# Mutating an antibody Fv against a DUF1398 domain-containing protein

Target, a DUF1398 domain-containing protein: MNPSVLNDCLARALAGAMTFPETIERMIADGVERYDADLALLQMRHYGPDGGAHTEEIPLPRAPAVAAEFSAEGVKGAIASIQRREIGYPEFLRRIMAAGAAAYSVYLNGRKAIYFGRCGDFHVEPFPPPADLRGGNP

Starting Fv, with heavy and light chains each numbered sequentially: VH: QVQLQESGPGLVKPSQTLSLTCSFSGFSLNTEGLYVGWIRQPSGKGLEWLAYIFSNDVKLYNPSLKSRLTISKDTSKNQVSLKITSVTAADTAVYFCARGQGQRVGYWGQGTLVTVSS VL: DIQMTQSTSSLSASVGDRVTITCRASQRIDEDLAWYQQKPGKAVKLLIYYADRLQSGVPSRFSGSGSGTDYTLTISSLQQEDFATYFCQQNYGGTFTFGQGTKLEIK

All structures and binding outcomes here are computed predictions, untested by experiment.

## 1. Heavy Q101R and G102F

Neither Gln101 nor Gly102, in CDR-H3, keeps steady contact with the target. Do heavy Q101R and G102F disrupt the Fv's association with it?

Result: No, predicted association is promoted, and this mutant becomes the incumbent, the design on which further mutations are made. Heavy Phe102 rests against target Ile87 and Gly88, while heavy Arg101 finds no lasting partner. The ring probably helps by covering nonpolar loop surface, though the two mutations are not tested separately.

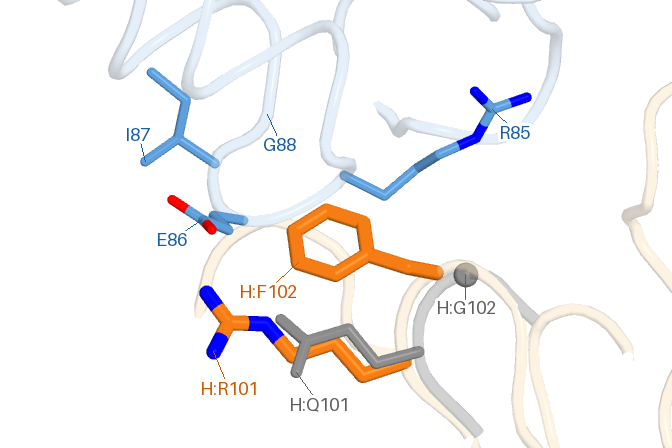
Heavy G102F and Q101R near target Arg85, Glu86, Ile87 and Gly88, with old side chains gray, new ones orange and target residues blue. The close-ups each come from a single predicted structure, whose polar contacts are dashed; the text follows the consensus of the predictions, so the two can differ.

## 2. Heavy V58F and light D30T

Heavy Val58 in CDR-H2 touches Ala11 and Ala15 on a target helix, and light Asp30 in CDR-L1 touches target Arg134. Would heavy V58F with light D30T tighten or loosen the grip?

Result: Tighten it, by prediction, and both mutations carry forward. Heavy Phe58 keeps both alanine contacts and adds target Arg12 and Ala17, while light Thr30 meets target Pro21. Elsewhere, light Asp52 gains a salt bridge to target Arg134, and heavy Asn56 loses a hydrogen bond. Broader coverage of the helix by the ring plausibly contributes.

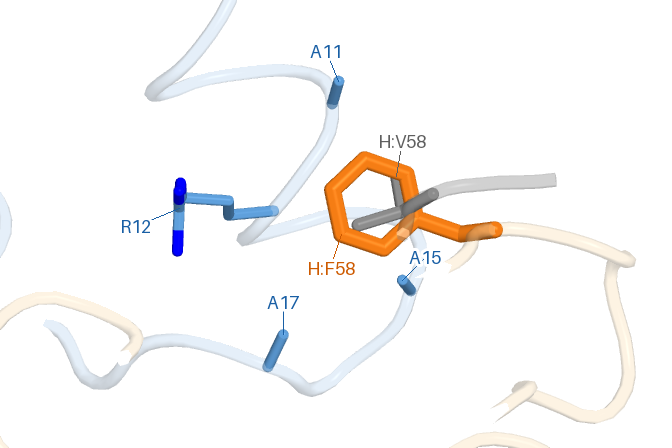
Heavy V58F with target Ala11, Arg12, Ala15 and Ala17.

## 3. Heavy F54I and light Y92N

Heavy Phe54 in CDR-H2 covers target Ala15 and Ala17. Light Tyr92 in CDR-L3 lies against target Glu22 and hydrogen-bonds to Glu25. Is binding preserved, improved or reduced following heavy F54I and light Y92N?

Result: Reduced, as modelled, so the incumbent stays. Heavy Ile54 reaches only target Ala15, and light Asn92 merely grazes target Glu22. Both smaller side chains appear to cover less surface than the rings did, so either could be responsible.

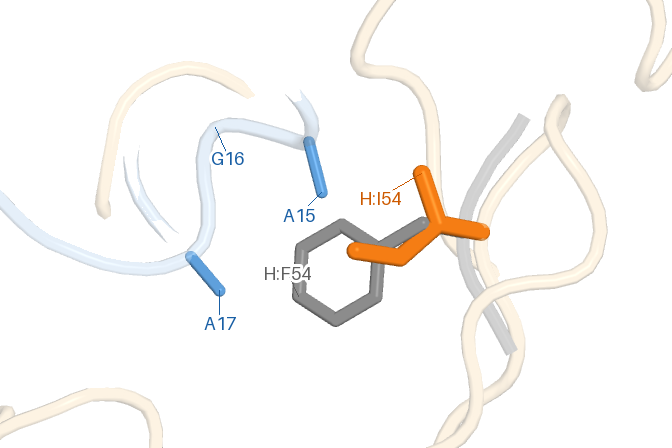
Heavy F54I with target Ala15, Gly16 and Ala17.

## 4. Heavy E32D and light Y92F

Heavy Glu32 in CDR-H1 forms salt bridges with target Arg62 and Arg94 and touches Pro90. Light Tyr92 hydrogen-bonds to target Glu25. Do heavy E32D and light Y92F disrupt association?

Result: No, predicted association is essentially unaffected, and the incumbent stays. Heavy Asp32 retains target Arg94 and Pro90 but not Arg62. Light Phe92 lies against target Glu22 and Glu25 without the hydrogen bond. Keeping the acid and the ring seems to be enough.

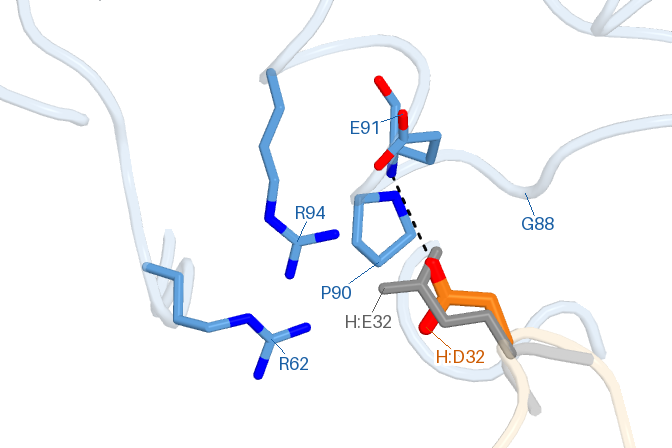
Heavy E32D with target Arg62, Pro90, Glu91 and Arg94.

## 5. Heavy E32D and G33F

Heavy Glu32 pairs with target Arg62 and Arg94, and its neighbor Gly33 only brushes target Ala15 and Gly16. Would heavy E32D with G33F tighten or loosen the grip?

Result: Loosen it greatly, by prediction, and neither is kept. Heavy Asp32 holds only target Arg94, while heavy Phe33 contacts target Ala15, Gly16, Gly88 and Pro90. Since E32D is tolerated in mutant 4, suspicion falls on G33F. Despite its added contacts, the ring may crowd the interface or distort a loop that needs glycine.

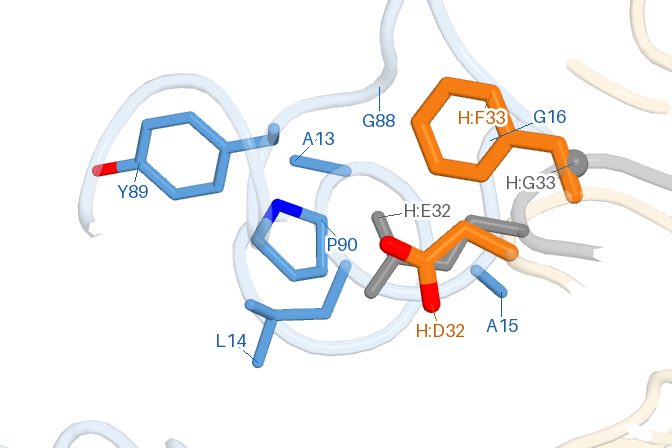
Heavy E32D and G33F with target Ala15, Gly16, Gly88 and Pro90.

## 6. Light D52E

Light Asp52 in CDR-L2 forms a salt bridge with target Arg134. Is binding preserved, improved or reduced following light D52E?

Result: Roughly preserved, as computed, and the incumbent stays. The longer light Glu52 has no stable target partner. Losing the bridge costs little, perhaps because target Arg134 lies in a loop near the chain's end, where water may compete for it.

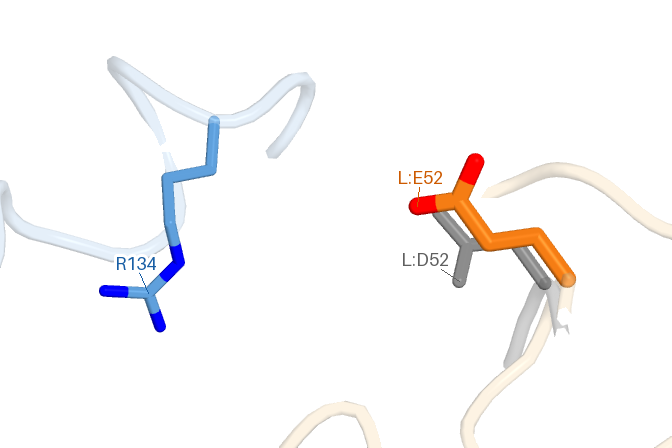
Light D52E with target Arg134.

## 7. Light T30V

Light Thr30 sits against target Pro21. Does light T30V, which swaps a hydroxyl for a methyl, disrupt association?

Result: No, modelled association is about the same, and the incumbent keeps threonine. Light Val30 has a similar shape and also touches target Pro21, suggesting that the hydroxyl contributes little.

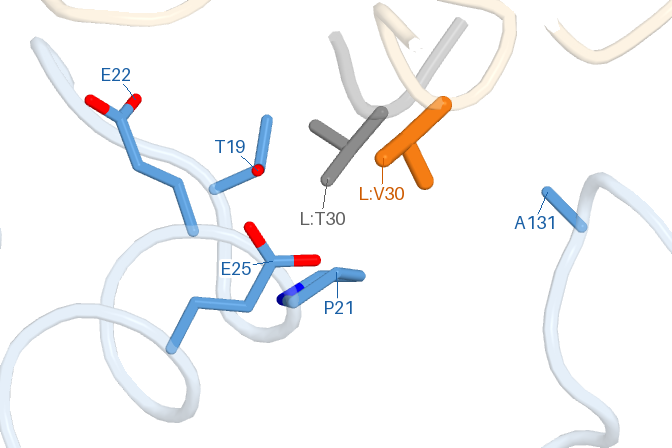
Light T30V with target Thr19, Pro21, Glu22 and Glu25.

## 8. Heavy F54V and F102H

Heavy Phe54 covers target Ala15 and Ala17, and heavy Phe102 nestles among target Gly16, Arg85, Ile87 and Gly88. Would heavy F54V with F102H tighten or loosen the grip?

Result: Loosen it sharply, in the prediction, so both are dropped. Heavy Val54 scarcely reaches target Ala15, and the more polar heavy His102 retains only target Ile87. Thinning two packing patches at once probably explains the large loss, though each one's share is unknown.

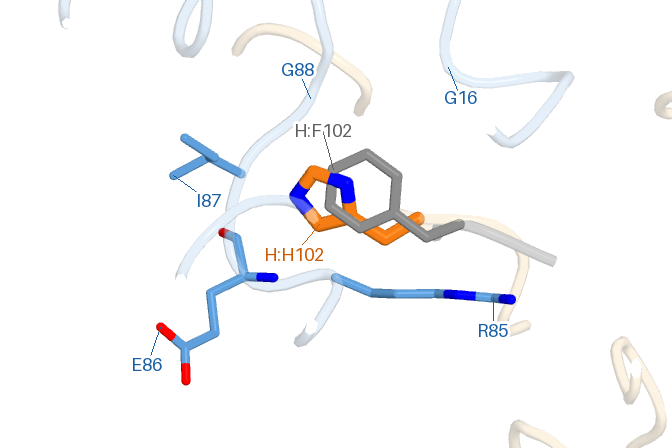
Heavy F102H with target Gly16, Arg85, Ile87 and Gly88.

## 9. Light T30N

The incumbent's light Thr30 touches target Pro21. Is binding preserved, improved or reduced following light T30N, which introduces an amide?

Result: Predicted binding is more or less preserved, and the incumbent stays. Light Asn30 maintains the contact with target Pro21. Threonine, valine and asparagine fare alike, so polarity seems to matter little among modest, uncharged side chains here.

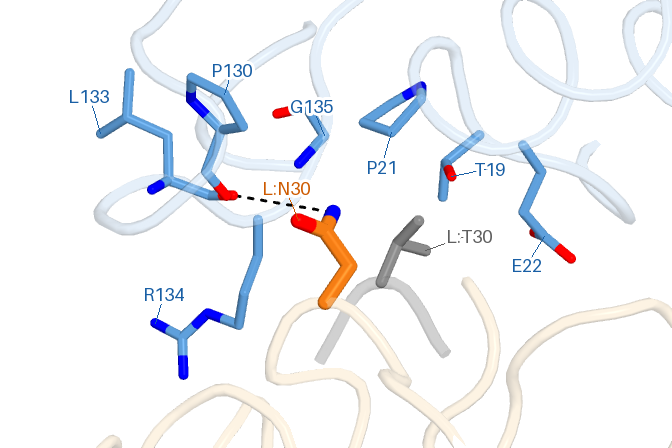
Light T30N with target Thr19, Pro21, Glu22 and Arg134.

## 10. Heavy L60W

Heavy Leu60 in CDR-H2 makes only glancing contact with target Arg12 and Ala17. Does heavy L60W disrupt association?

Result: Yes, predicted association is severely disrupted, and leucine stays. Heavy Trp60 leans on target Ala17, while light Glu31 and Asp52 lose target Arg134. Those same losses are harmless in mutant 6, so the contacts do not explain the drop. The bulky indole may simply fit poorly.

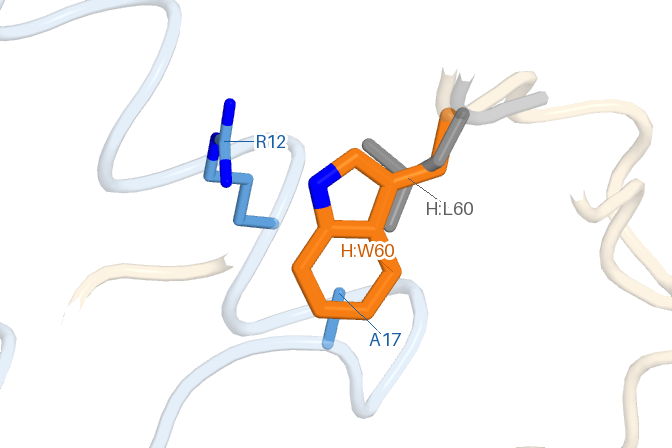
Heavy L60W with target Arg12 and Ala17.

## 11. Heavy Q103K

Heavy Gln103 in CDR-H3 hydrogen-bonds to target Arg85 and the backbone of target Ala17. Would heavy Q103K tighten or loosen the grip?

Result: Tighten it, as modelled, and this mutant becomes the incumbent. Heavy Lys103 trades both hydrogen bonds for a salt bridge with target Glu22. As the only mutation, it earns the credit, probably because a positive charge suits the target helix bearing Glu22 and Glu25.

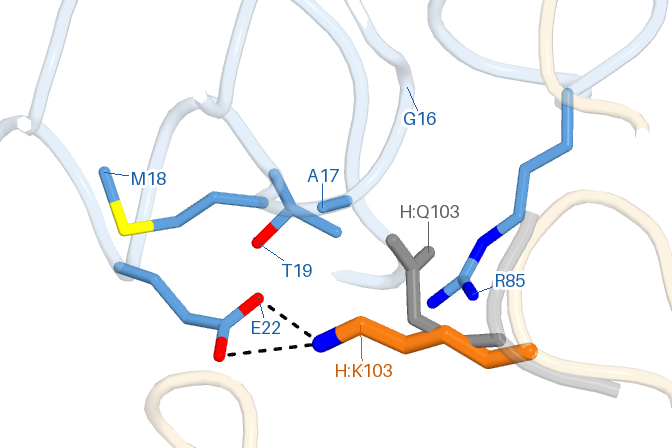
Heavy Q103K with target Ala17, Glu22 and Arg85.

## 12. Heavy E32Q and F58W

Heavy Glu32 pairs with target Arg94, touches Pro90 and hydrogen-bonds to the Glu91 backbone. Heavy Phe58 covers target Ala11, Arg12 and Ala15. Is binding preserved, improved or reduced following heavy E32Q and F58W?

Result: Greatly reduced, by prediction, and the incumbent stays. The mutant cannot be placed reliably on the target, so its contacts are unknown. Removing the charge that faces target Arg94, enlarging the ring against the helix, or both could be at fault.

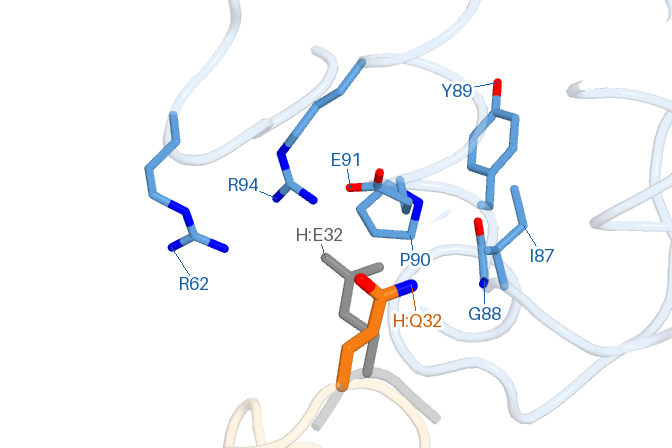
Heavy E32Q, overlaid on the incumbent's pose, with target Arg62, Pro90, Glu91 and Arg94.

## 13. Heavy F58L and light E31L

Heavy Phe58 spans target Ala11, Arg12 and Ala15, while light Glu31 in CDR-L1 sits near another acid, target Asp132. Do heavy F58L and light E31L disrupt association?

Result: Yes, computed association is disrupted, and neither is kept. Light Leu31 touches target Asp132 without the repulsion, but heavy Leu58 misses target Ala11. Reduced coverage of the helix may outweigh any electrostatic relief.

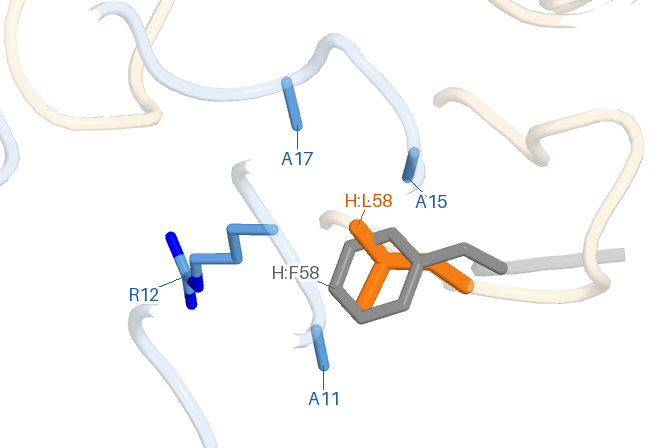
Heavy F58L with target Ala11, Arg12, Ala15 and Ala17.

## 14. Heavy F58I and K103S

Heavy Phe58 lies across target Ala11, Arg12 and Ala15, and heavy Lys103 pairs with target Glu22. Would heavy F58I with K103S tighten or loosen the grip?

Result: The modelled grip is far looser, so the incumbent stands. Heavy Ile58 keeps only target Arg12. Heavy Ser103, short and neutral, forms no salt bridge and just skims target Arg85. Lost packing and lost charge pairing probably both contribute.

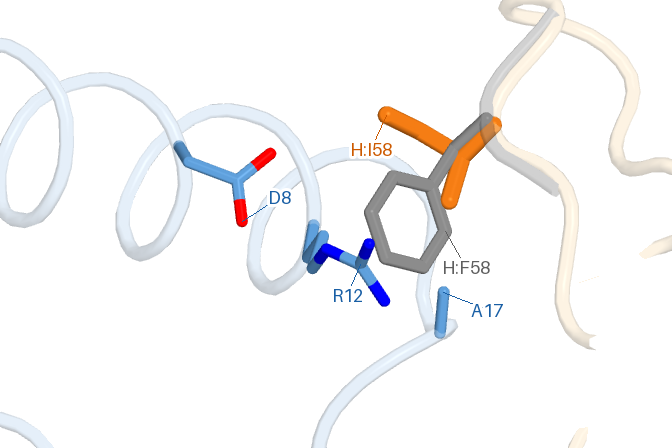
Heavy F58I, with the incumbent overlaid on the mutant's pose, near target Asp8, Arg12 and Ala17.

## 15. Heavy F54E and light G93Q

Heavy Phe54 covers target Ala15 and Ala17, and the backbone of light Gly93 in CDR-L3 hydrogen-bonds to target Glu22. Is binding preserved, improved or reduced following heavy F54E and light G93Q?

Result: Strongly reduced, as predicted, and both are discarded. Light Gln93 keeps that bond and adds another to target Arg12, while heavy Glu54 touches only target Ala15. A charge against this nonpolar patch is the likelier culprit. Every mutant lacking heavy Phe54 fares worse, although each also carries a second mutation.

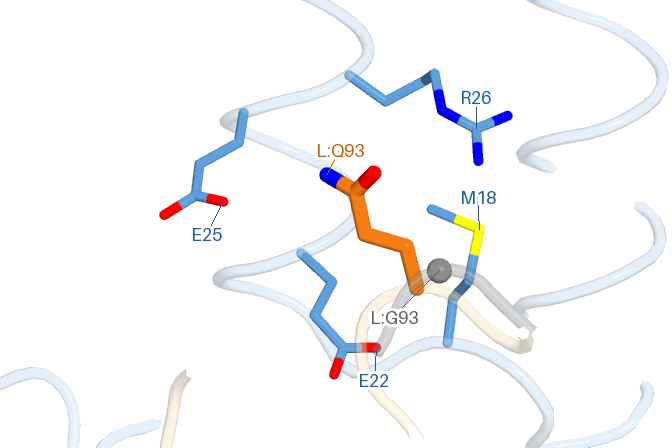
Light G93Q with target Met18, Glu22, Glu25 and Arg26.

## What this target wants from a binder

The best design is mutant 11, which carries heavy V58F, Q101R, G102F and Q103K with light D30T. Its interface is modelled with confidence, and its predicted binding is far better than that of the starting Fv.

Final Fv: VH: QVQLQESGPGLVKPSQTLSLTCSFSGFSLNTEGLYVGWIRQPSGKGLEWLAYIFSNDFKLYNPSLKSRLTISKDTSKNQVSLKITSVTAADTAVYFCARGRFKRVGYWGQGTLVTVSS VL: DIQMTQSTSSLSASVGDRVTITCRASQRITEDLAWYQQKPGKAVKLLIYYADRLQSGVPSRFSGSGSGTDYTLTISSLQQEDFATYFCQQNYGGTFTFGQGTKLEIK

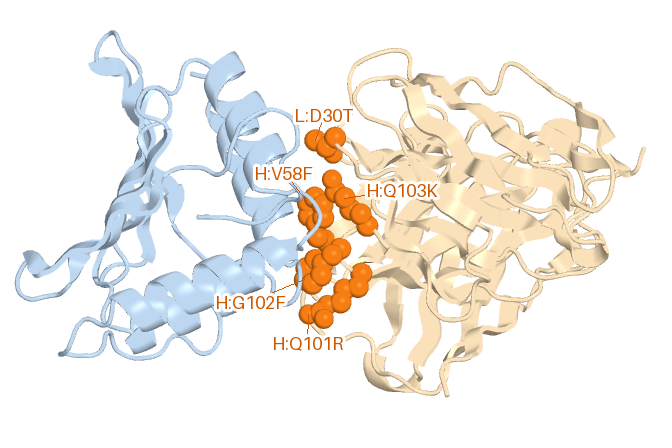
The final complex, with the target pale blue, the Fv pale orange and side chains that differ from the start as orange spheres.

The predictions favor phenylalanine at heavy 54 and 58, over the target's alanine-rich stretch from Ala11 to Ala17, and at heavy 102, against the target loop from Arg85 to Gly88. The evidence for all three comes from paired mutations.

Around these rings, they favor complementary charges: lysine at heavy 103 for target Glu22 and, less certainly, an acid at heavy 32 for target Arg94. Light Arg28 and Asp32 pair with target Glu25 and Arg85, respectively, but are never varied. An aromatic ring appears to suit light 92, whereas light 30 accepts several small, neutral side chains and the salt bridge from light 52 seems dispensable.

The predictions argue against tryptophan at heavy 60 and probably against bulk at heavy 33, as well as against swapping the three phenylalanines for smaller, polar or charged residues. Extra contacts alone do not ensure better predicted binding, so favor side chains whose size and charge match the surface they face.